Designing a minibinder for a bacterial phosphoglycolate phosphatase

The target, phosphoglycolate phosphatase or possibly one domain of it: MRAAAGGRAEPLRAVTAPYRGIVFDLDDTLVDTRATREYRDRREWRKAVAAIDRTRIFDGITELLAALARREVPWAIVTTSVSYYAEAVLEHYGLHPRRLVAYHDARPPKPHPRGVLLALEALDLPASEVVGVGNAVTDQVAYRRAEVLALAASWSPDLEGGDWDGELADPAGLLEYVAPS

The starting binder, 66 residues long: MEKHFKKLDKIQDKLDKLLKEVRDLVRKIVGEELNETFETVDQLFDRKEYFNQSVFYLKKRVKKEE

Structure prediction before any mutation:
Amino acid sequence: MRAAAGGRAEPLRAVTAPYRGIVFDLDDTLVDTRATREYRDRREWRKAVAAIDRTRIFDGITELLAALARREVPWAIVTTSVSYYAEAVLEHYGLHPRRLVAYHDARPPKPHPRGVLLALEALDLPASEVVGVGNAVTDQVAYRRAEVLALAASWSPDLEGGDWDGELADPAGLLEYVAPS
Amino acid sequence: MEKHFKKLDKIQDKLDKLLKEVRDLVRKIVGEELNETFETVDQLFDRKEYFNQSVFYLKKRVKKEE
Repeated sequence: MRAAAGGRAEPLRAVTAPYRGIVFDLDDTLVDTRATREYRDRREWRKAVAAIDRTRIFDGITELLAALARREVPWAIVTTSVSYYAEAVLEHYGLHPRRLVAYHDARPPKPHPRGVLLALEALDLPASEVVGVGNAVTDQVAYRRAEVLALAASWSPDLEGGDWDGELADPAGLLEYVAPS
Repeated sequence: MEKHFKKLDKIQDKLDKLLKEVRDLVRKIVGEELNETFETVDQLFDRKEYFNQSVFYLKKRVKKEE
């Protein structure tokens, strides 16, 4: 039952209702970017760009995104990485989000919800109809603060523990949250 | 126009290197404590990344127009 009493929203835990949009983190969620992590941590972004060919898209992501396109499910990216690095990653793997929210697009950064809120605006969807996927605690907190369901990307080798609403064993599991094609 | 972009690449490399040296030295001086000077270094990095970003998009725009 949807909780209308007291003006409180339903708990963020997933139910059987299909969601209509998705927000992803980029690094270590869609793409295994551990090869650029040292450069990103040092804010050596031009070196991070030069190392993109040593990154690897996670198994199942390409297939997932193709399925989302066929189902006309829009998705966005919220990242703390700078835009030209993030765009170079997207170009390298042929990824086409409805919106990329990068470092300079939304301040303060995650765990502040501002970037997620901008993604929701770009998706033109309410938080209750969107699923968030990430691997870091800052992702989980940002999604929760935006009232977006927060799912853990368990395929990520750098998955951090947190109060996730659920876990995805592999990318294909996300399709159970959205309408079938 | 490609000669000018190659010169910009070299300048961007030098700028990145200089700011890294500044950050490393200031960090050695102030340590991990909250410090006004180190916050100014963070602001320099933010502006440098805006500049690098603007050059990246400038290159893309010029390339499309060719």

The target site comprises R42, W45, R46, V49, S83, Y84, E87, A88, E91, Y103 and H104 in helices, plus R43, V82 and R107 in loops. The binder's first helix meets target R46, while its second runs from target R43 past Y84 to E87. All structures and binding outcomes here come from computation, not measurement. Each variant is built from and compared with the current lead, initially the starting binder, and every edited position belongs to the binder.

1. Is the variant with D to E at position 42 and Q to G at position 53 predicted to bind better? No, it is predicted to be far worse. On the second helix, D42 forms a salt bridge with target R43, while Q53 hydrogen-bonds to target S83 and rests against Y84. Glutamate keeps the charge but reaches farther, and glycine removes a side chain altogether. The variant cannot be placed reliably, so the cause is unclear.

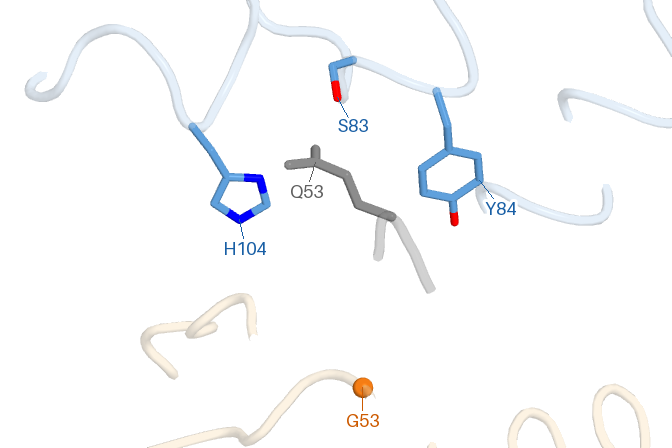
Q to G at position 53, overlaid on the earlier pose near target S83, Y84 and H104, with the old side chain gray, the new residue orange and target residues blue. These views use one predicted model apiece and draw its polar contacts as dashes; a bond that most other predictions lack is treated as absent in the text.

2. What happens to affinity with Q to G at position 53 and F to W at position 56? Predicted affinity falls sharply. Both original residues lie against target Y84, and the edits shrink one while enlarging the other. No dependable pose emerges to show which change matters.

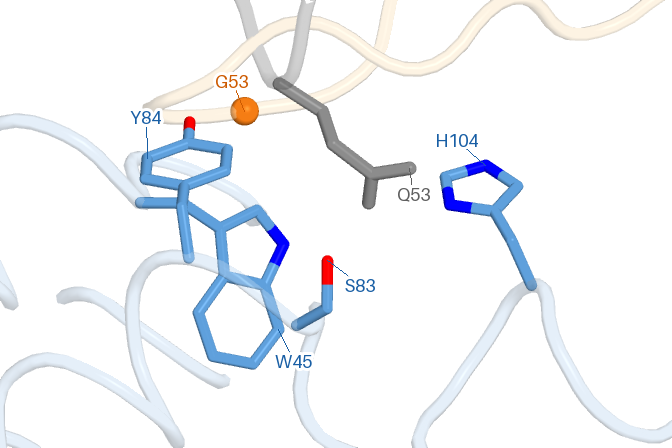
Q to G at position 53, overlaid on the earlier pose near target W45, S83, Y84 and H104.

3. Do D to Y at position 9 and F to L at position 45 improve binding, or are they a liability? They are a large predicted liability. D9, on the first helix, has a backbone hydrogen bond with target R46, and F45, on the second, lies against target R43. Leucine lacks the flat aromatic face that can suit arginine, a possible cost, but the variant's position on the target is uncertain.

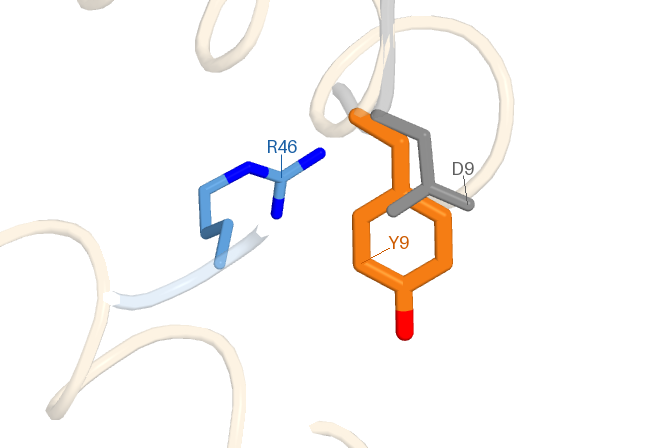
D to Y at position 9, overlaid on the earlier pose beside target R46.

4. Is the variant with D to T at position 13 and D to R at position 42 expected to bind better? No, it is predicted to be worse. First-helix D13 pairs with target R46, and D42 with target R43. Threonine is neutral and arginine positive, so weaker attraction to this basic surface is plausible, though there is no trustworthy pose to confirm it.

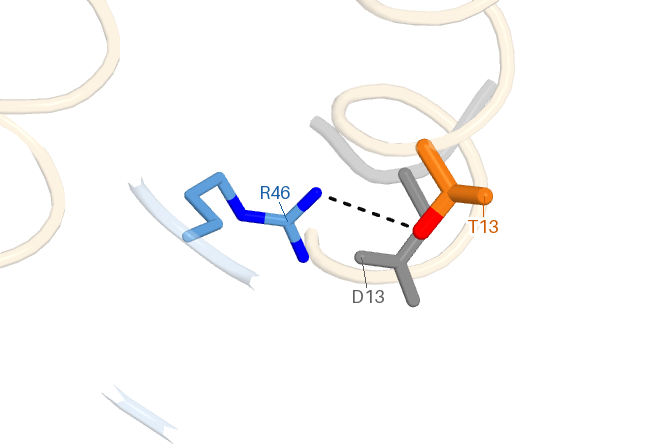
D to T at position 13, with target R46.

5. What happens to affinity with K to E at position 48 and F to W at position 56? Computed affinity rises greatly. K48, on the second helix, only grazes target R43, and E48 makes no lasting contact, though its negative charge may suit the nearby arginines. W56 keeps the packing against target Y84 and extends it to A88. Binder D46 trades a hydrogen bond to target Y103 for packing on H104, binder E49 gains a hydrogen bond to H104, and binder K60 gains a salt bridge with target E91. Either edit could contribute, and both enter the current lead.

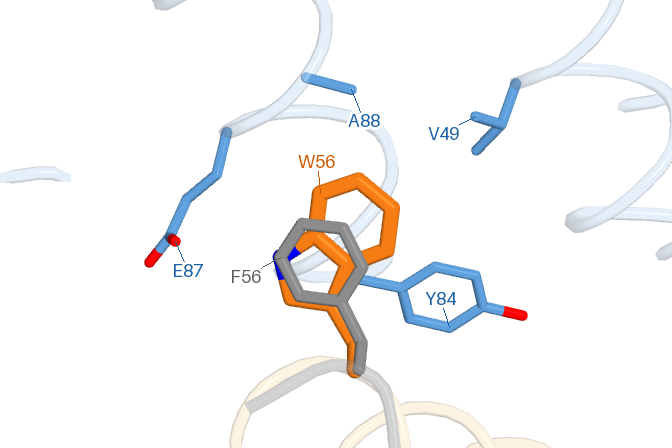
F to W at position 56, with target V49, Y84, E87 and A88.

6. On this new background, do D to E at position 42 and Q to G at position 53 help binding or harm it? They are predicted to harm it severely. D42 still pairs with target R43 in the current lead, and Q53 still meets target S83 and Y84. As in the first variant, no reliable pose results, so E48 and W56 do not rescue this combination.

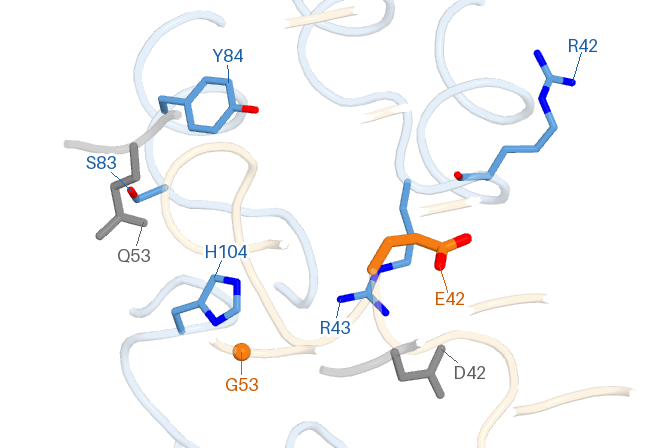
D to E at position 42 and Q to G at position 53, overlaid on the earlier pose near target R42, R43, S83, Y84 and H104.

7. Is the variant with E to R at position 49 and K to E at position 60 predicted to bind better? No, far worse. Midway along the second helix, E49 forms a salt bridge with target R43, hydrogen-bonds to W45 and H104, and nestles against W45 and V82. Farther along, K60 pairs with target E91. Both reversals would bring like charges together, which may explain why the variant finds no convincing pose.

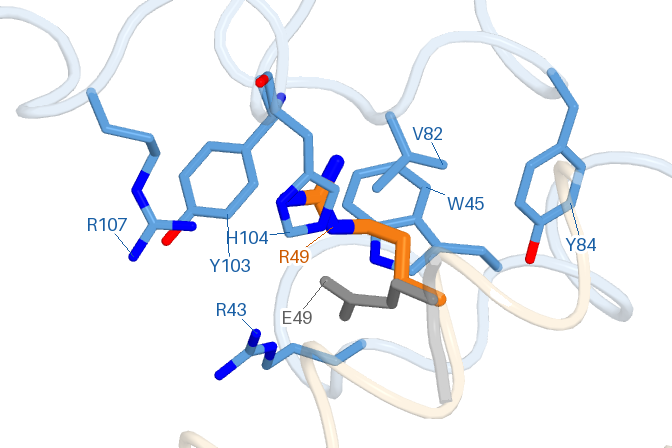
E to R at position 49, overlaid on the earlier pose near target R43, W45, V82, Y84, Y103, H104 and R107.

8. What happens to affinity with E to D at position 49 and W to F at position 56? It is predicted to fall. The shorter D49 keeps its links to target R43 and H104 but loses W45 and V82. F56 touches target V49 and Y84 in place of Y84 and A88. Binder D16 and D42 lose their salt bridges, although binder K20 gains one with target E44. Reduced reach at either edited position could be responsible.

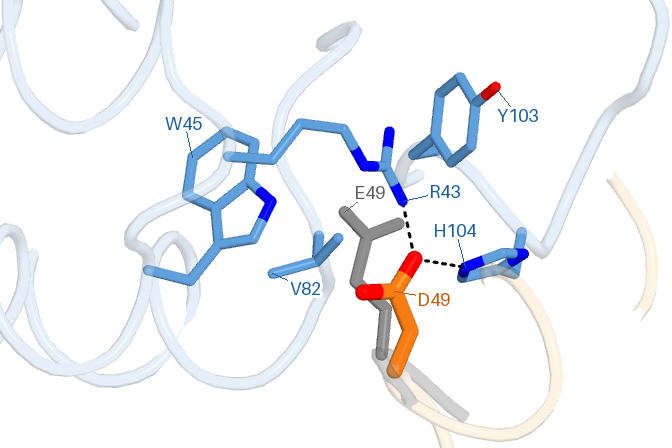
E to D at position 49, with target R43, W45, V82, Y103 and H104.

9. Do D to G at position 9 and D to E at position 46 improve binding, or are they a liability? They are a predicted liability. G9 retains the backbone hydrogen bond with target R46. On the second helix, D46 bridges target R43 and R107, whereas E46 keeps R107 and the packing on H104 but lets go of R43. Aspartate's length may fit better between these arginines, though glycine could also loosen the first helix.

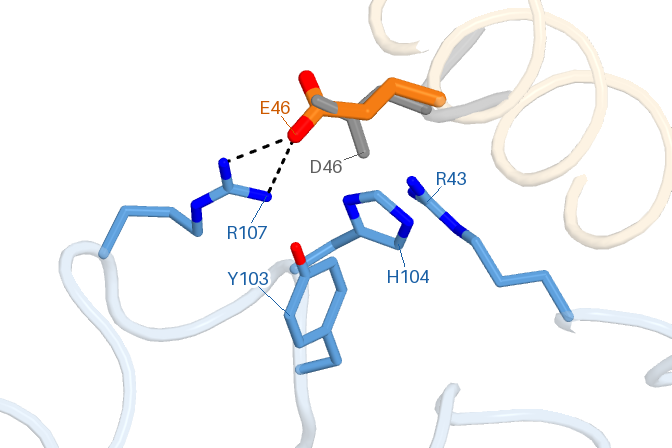
D to E at position 46, with target R43, Y103, H104 and R107.

10. Is the variant with W to Y at position 56 and Y to K at position 57 predicted to bind better? No, it is predicted to be comparable. Y56 keeps target Y84, exchanges A88 for E87 and adds a hydrogen bond to E91. Y57 hydrogen-bonds to target S83 and E87, while K57 has no persistent partner. Binder Q53 also gains contacts with target S83 and Y84, so gains may offset losses. The current lead stays.

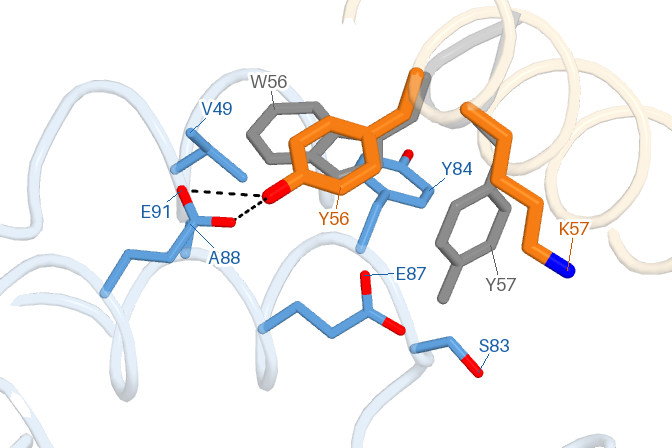
W to Y at position 56 and Y to K at position 57, with target V49, S83, Y84, E87, A88 and E91.

11. What happens to affinity with D to Y at position 46 and E to D at position 49? Modelled affinity drops steeply. Y46 lies against target Y103, H104 and R107 but gives up the salt bridges to R43 and R107. D49 keeps target R43 and V82 while losing W45 and its hydrogen bond to H104. Binder R23 also comes close to the like-charged target R43. Added packing seems a poor substitute for this polar network.

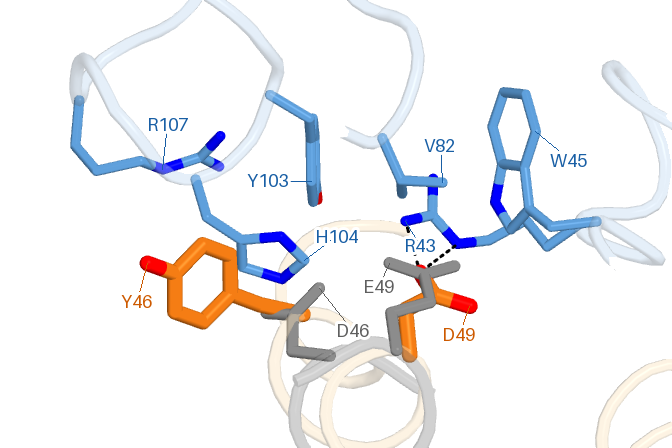
D to Y at position 46 and E to D at position 49, with target R43, W45, V82, Y103, H104 and R107.

12. Do L to D at position 34 and R to M at position 47 improve binding, or are they a liability? They improve predicted binding. Neither position, 34 in a loop or 47 on the second helix, holds a steady target contact before or after. Binder D42 gains a salt bridge with target R107, while binder R23 loses a hydrogen bond to the backbone of target R42. Both edits make the binder more negative, which may suit the arginine-rich site. Both join the current lead.

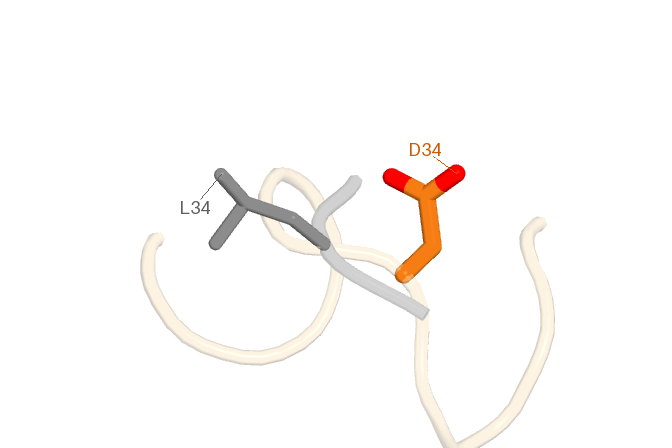
L to D at position 34, with the earlier binder overlaid on the new pose and no target residue near enough to draw.

13. Is the variant with T to I at position 40 and Q to G at position 53 predicted to bind better? Yes, it is. Position 40, on the second helix, has no consistent target contact with either residue. G53 gives up the hydrogen bond to target S83 and only brushes Y84, but binder Y57 now packs against that ring, perhaps using the freed space. Since glycine here also appears in three much poorer variants, its effect may depend on the surrounding sequence, and the gain could come from I40. Both edits are carried forward.

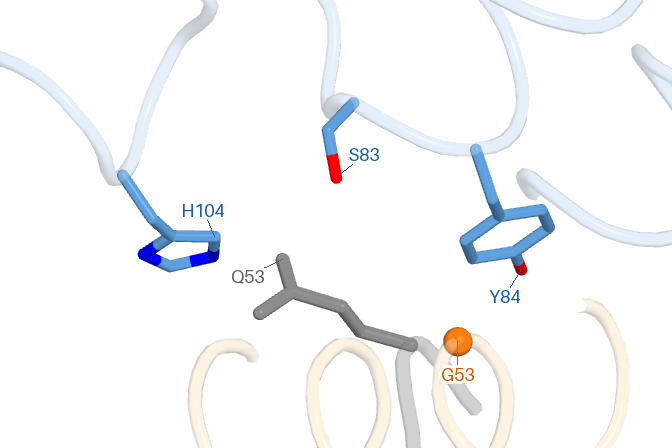
Q to G at position 53, with target S83, Y84 and H104.

14. What happens to affinity with D to F at position 13 and Y to F at position 57? Predicted affinity falls. F13 hardly reaches target R46, with which D13 forms a salt bridge. F57 packs against target S83, Y84 and E87 but lacks the hydroxyl that hydrogen-bonds to S83 and E87. Either polar loss could matter.

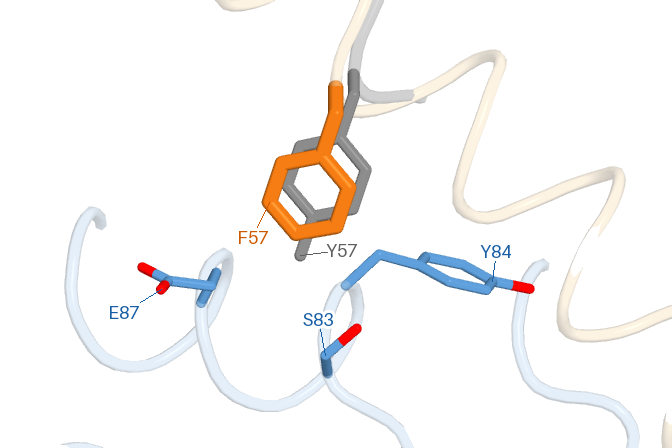
Y to F at position 57, with target S83, Y84 and E87.

15. Do Y to T at position 50 and N to I at position 52 help binding or harm it? They are predicted to harm it greatly. On the second helix, Y50 packs against and hydrogen-bonds to target H104, while N52 sits against target R46 and Y84. Threonine has less reach, and branched, nonpolar isoleucine may fit poorly, but the pose is too uncertain to tell.

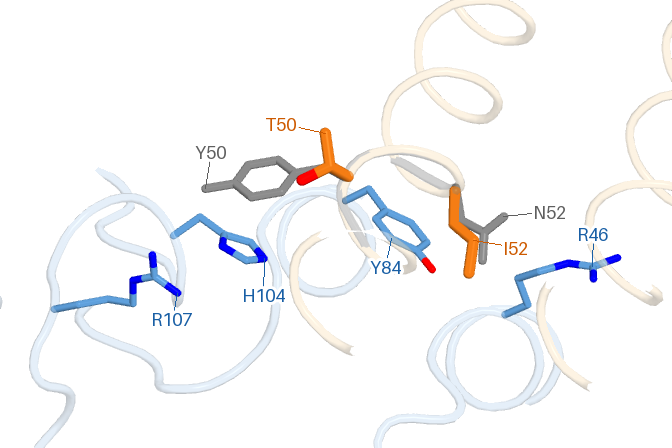
Y to T at position 50 and N to I at position 52, with target R46, Y84, H104 and R107.

16. Is the variant with D to H at position 13 and D to N at position 16 expected to bind better? No, it is predicted to be far worse. These aspartates, a turn apart on the first helix, both form salt bridges with target R46. Their replacements make only glancing contact with it. Asparagine nearly preserves aspartate's shape, suggesting that negative charge is what this spot needs.

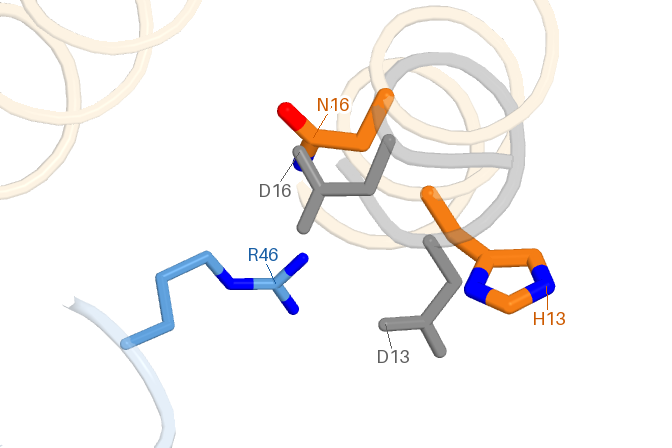
D to H at position 13 and D to N at position 16, with target R46.

17. What happens to affinity with D to W at position 42 and Y to E at position 50? Computed affinity falls sharply. W42 leans on target R43 but cannot form the salt bridge. E50 still touches target H104, without the tyrosine's ring or its hydrogen bond. Keeping contact is apparently not enough when the chemistry changes.

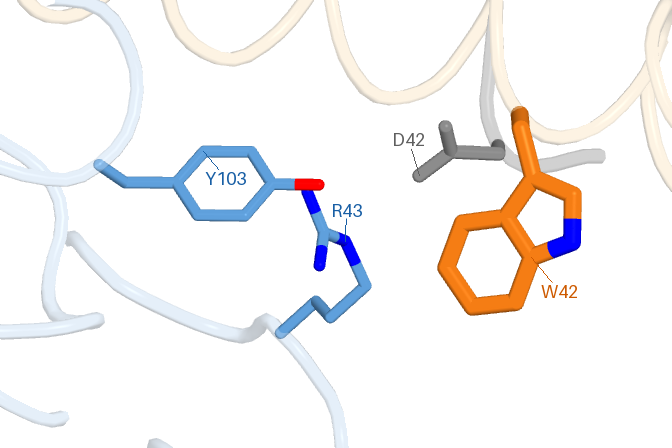
D to W at position 42, with target R43 and Y103.

The best design overall is variant 13, which carries D34, I40, M47, E48, G53 and W56. It has a confidently modelled interface and is predicted to bind far better than the starting binder.

Its sequence is: MEKHFKKLDKIQDKLDKLLKEVRDLVRKIVGEEDNETFEIVDQLFDMEEYFNGSVWYLKKRVKKEE

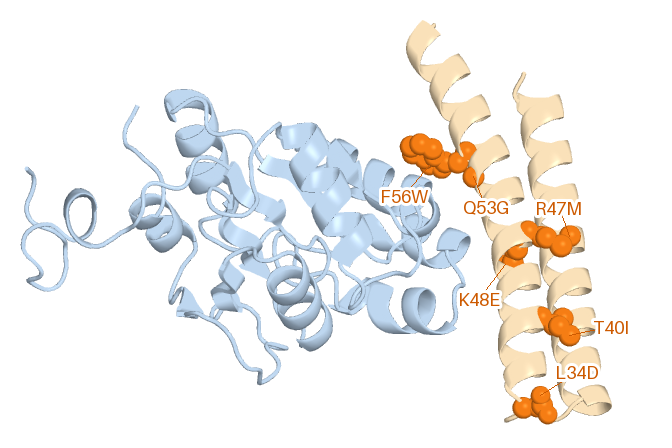
The final complex, with the target pale blue, the binder pale orange and the side chains that differ from the start as orange spheres.

What does this target want from a binder? Edits always come in pairs, so preferences at single positions are inferences. Above all, the predictions favor acidic side chains facing the target's arginines: binder D13 and D16 for target R46, binder D42 for R43, and binder D46 for both R43 and R107. At binder position 49 they favor glutamate, long enough to link target R43, W45, V82 and H104. Less positive charge outside the direct contacts may also help.

Around these charges, the favored design packs F45 against target R43, Y50 against H104, and Q12 and N52 against R46. Position 56 suits a large aromatic residue over target Y84: tryptophan, or tyrosine when paired with K57. Binder Y57 offers a ring and a hydroxyl to target S83, Y84 and E87, and binder K60 supplies positive charge for target E87 and E91.

The predictions disfavor neutralizing or reversing these charges, replacing the acids with bulky rings, and even swapping aspartate and glutamate at positions 42, 46 and 49. Glycine at position 53 fares well in only one setting, so it is no general rule.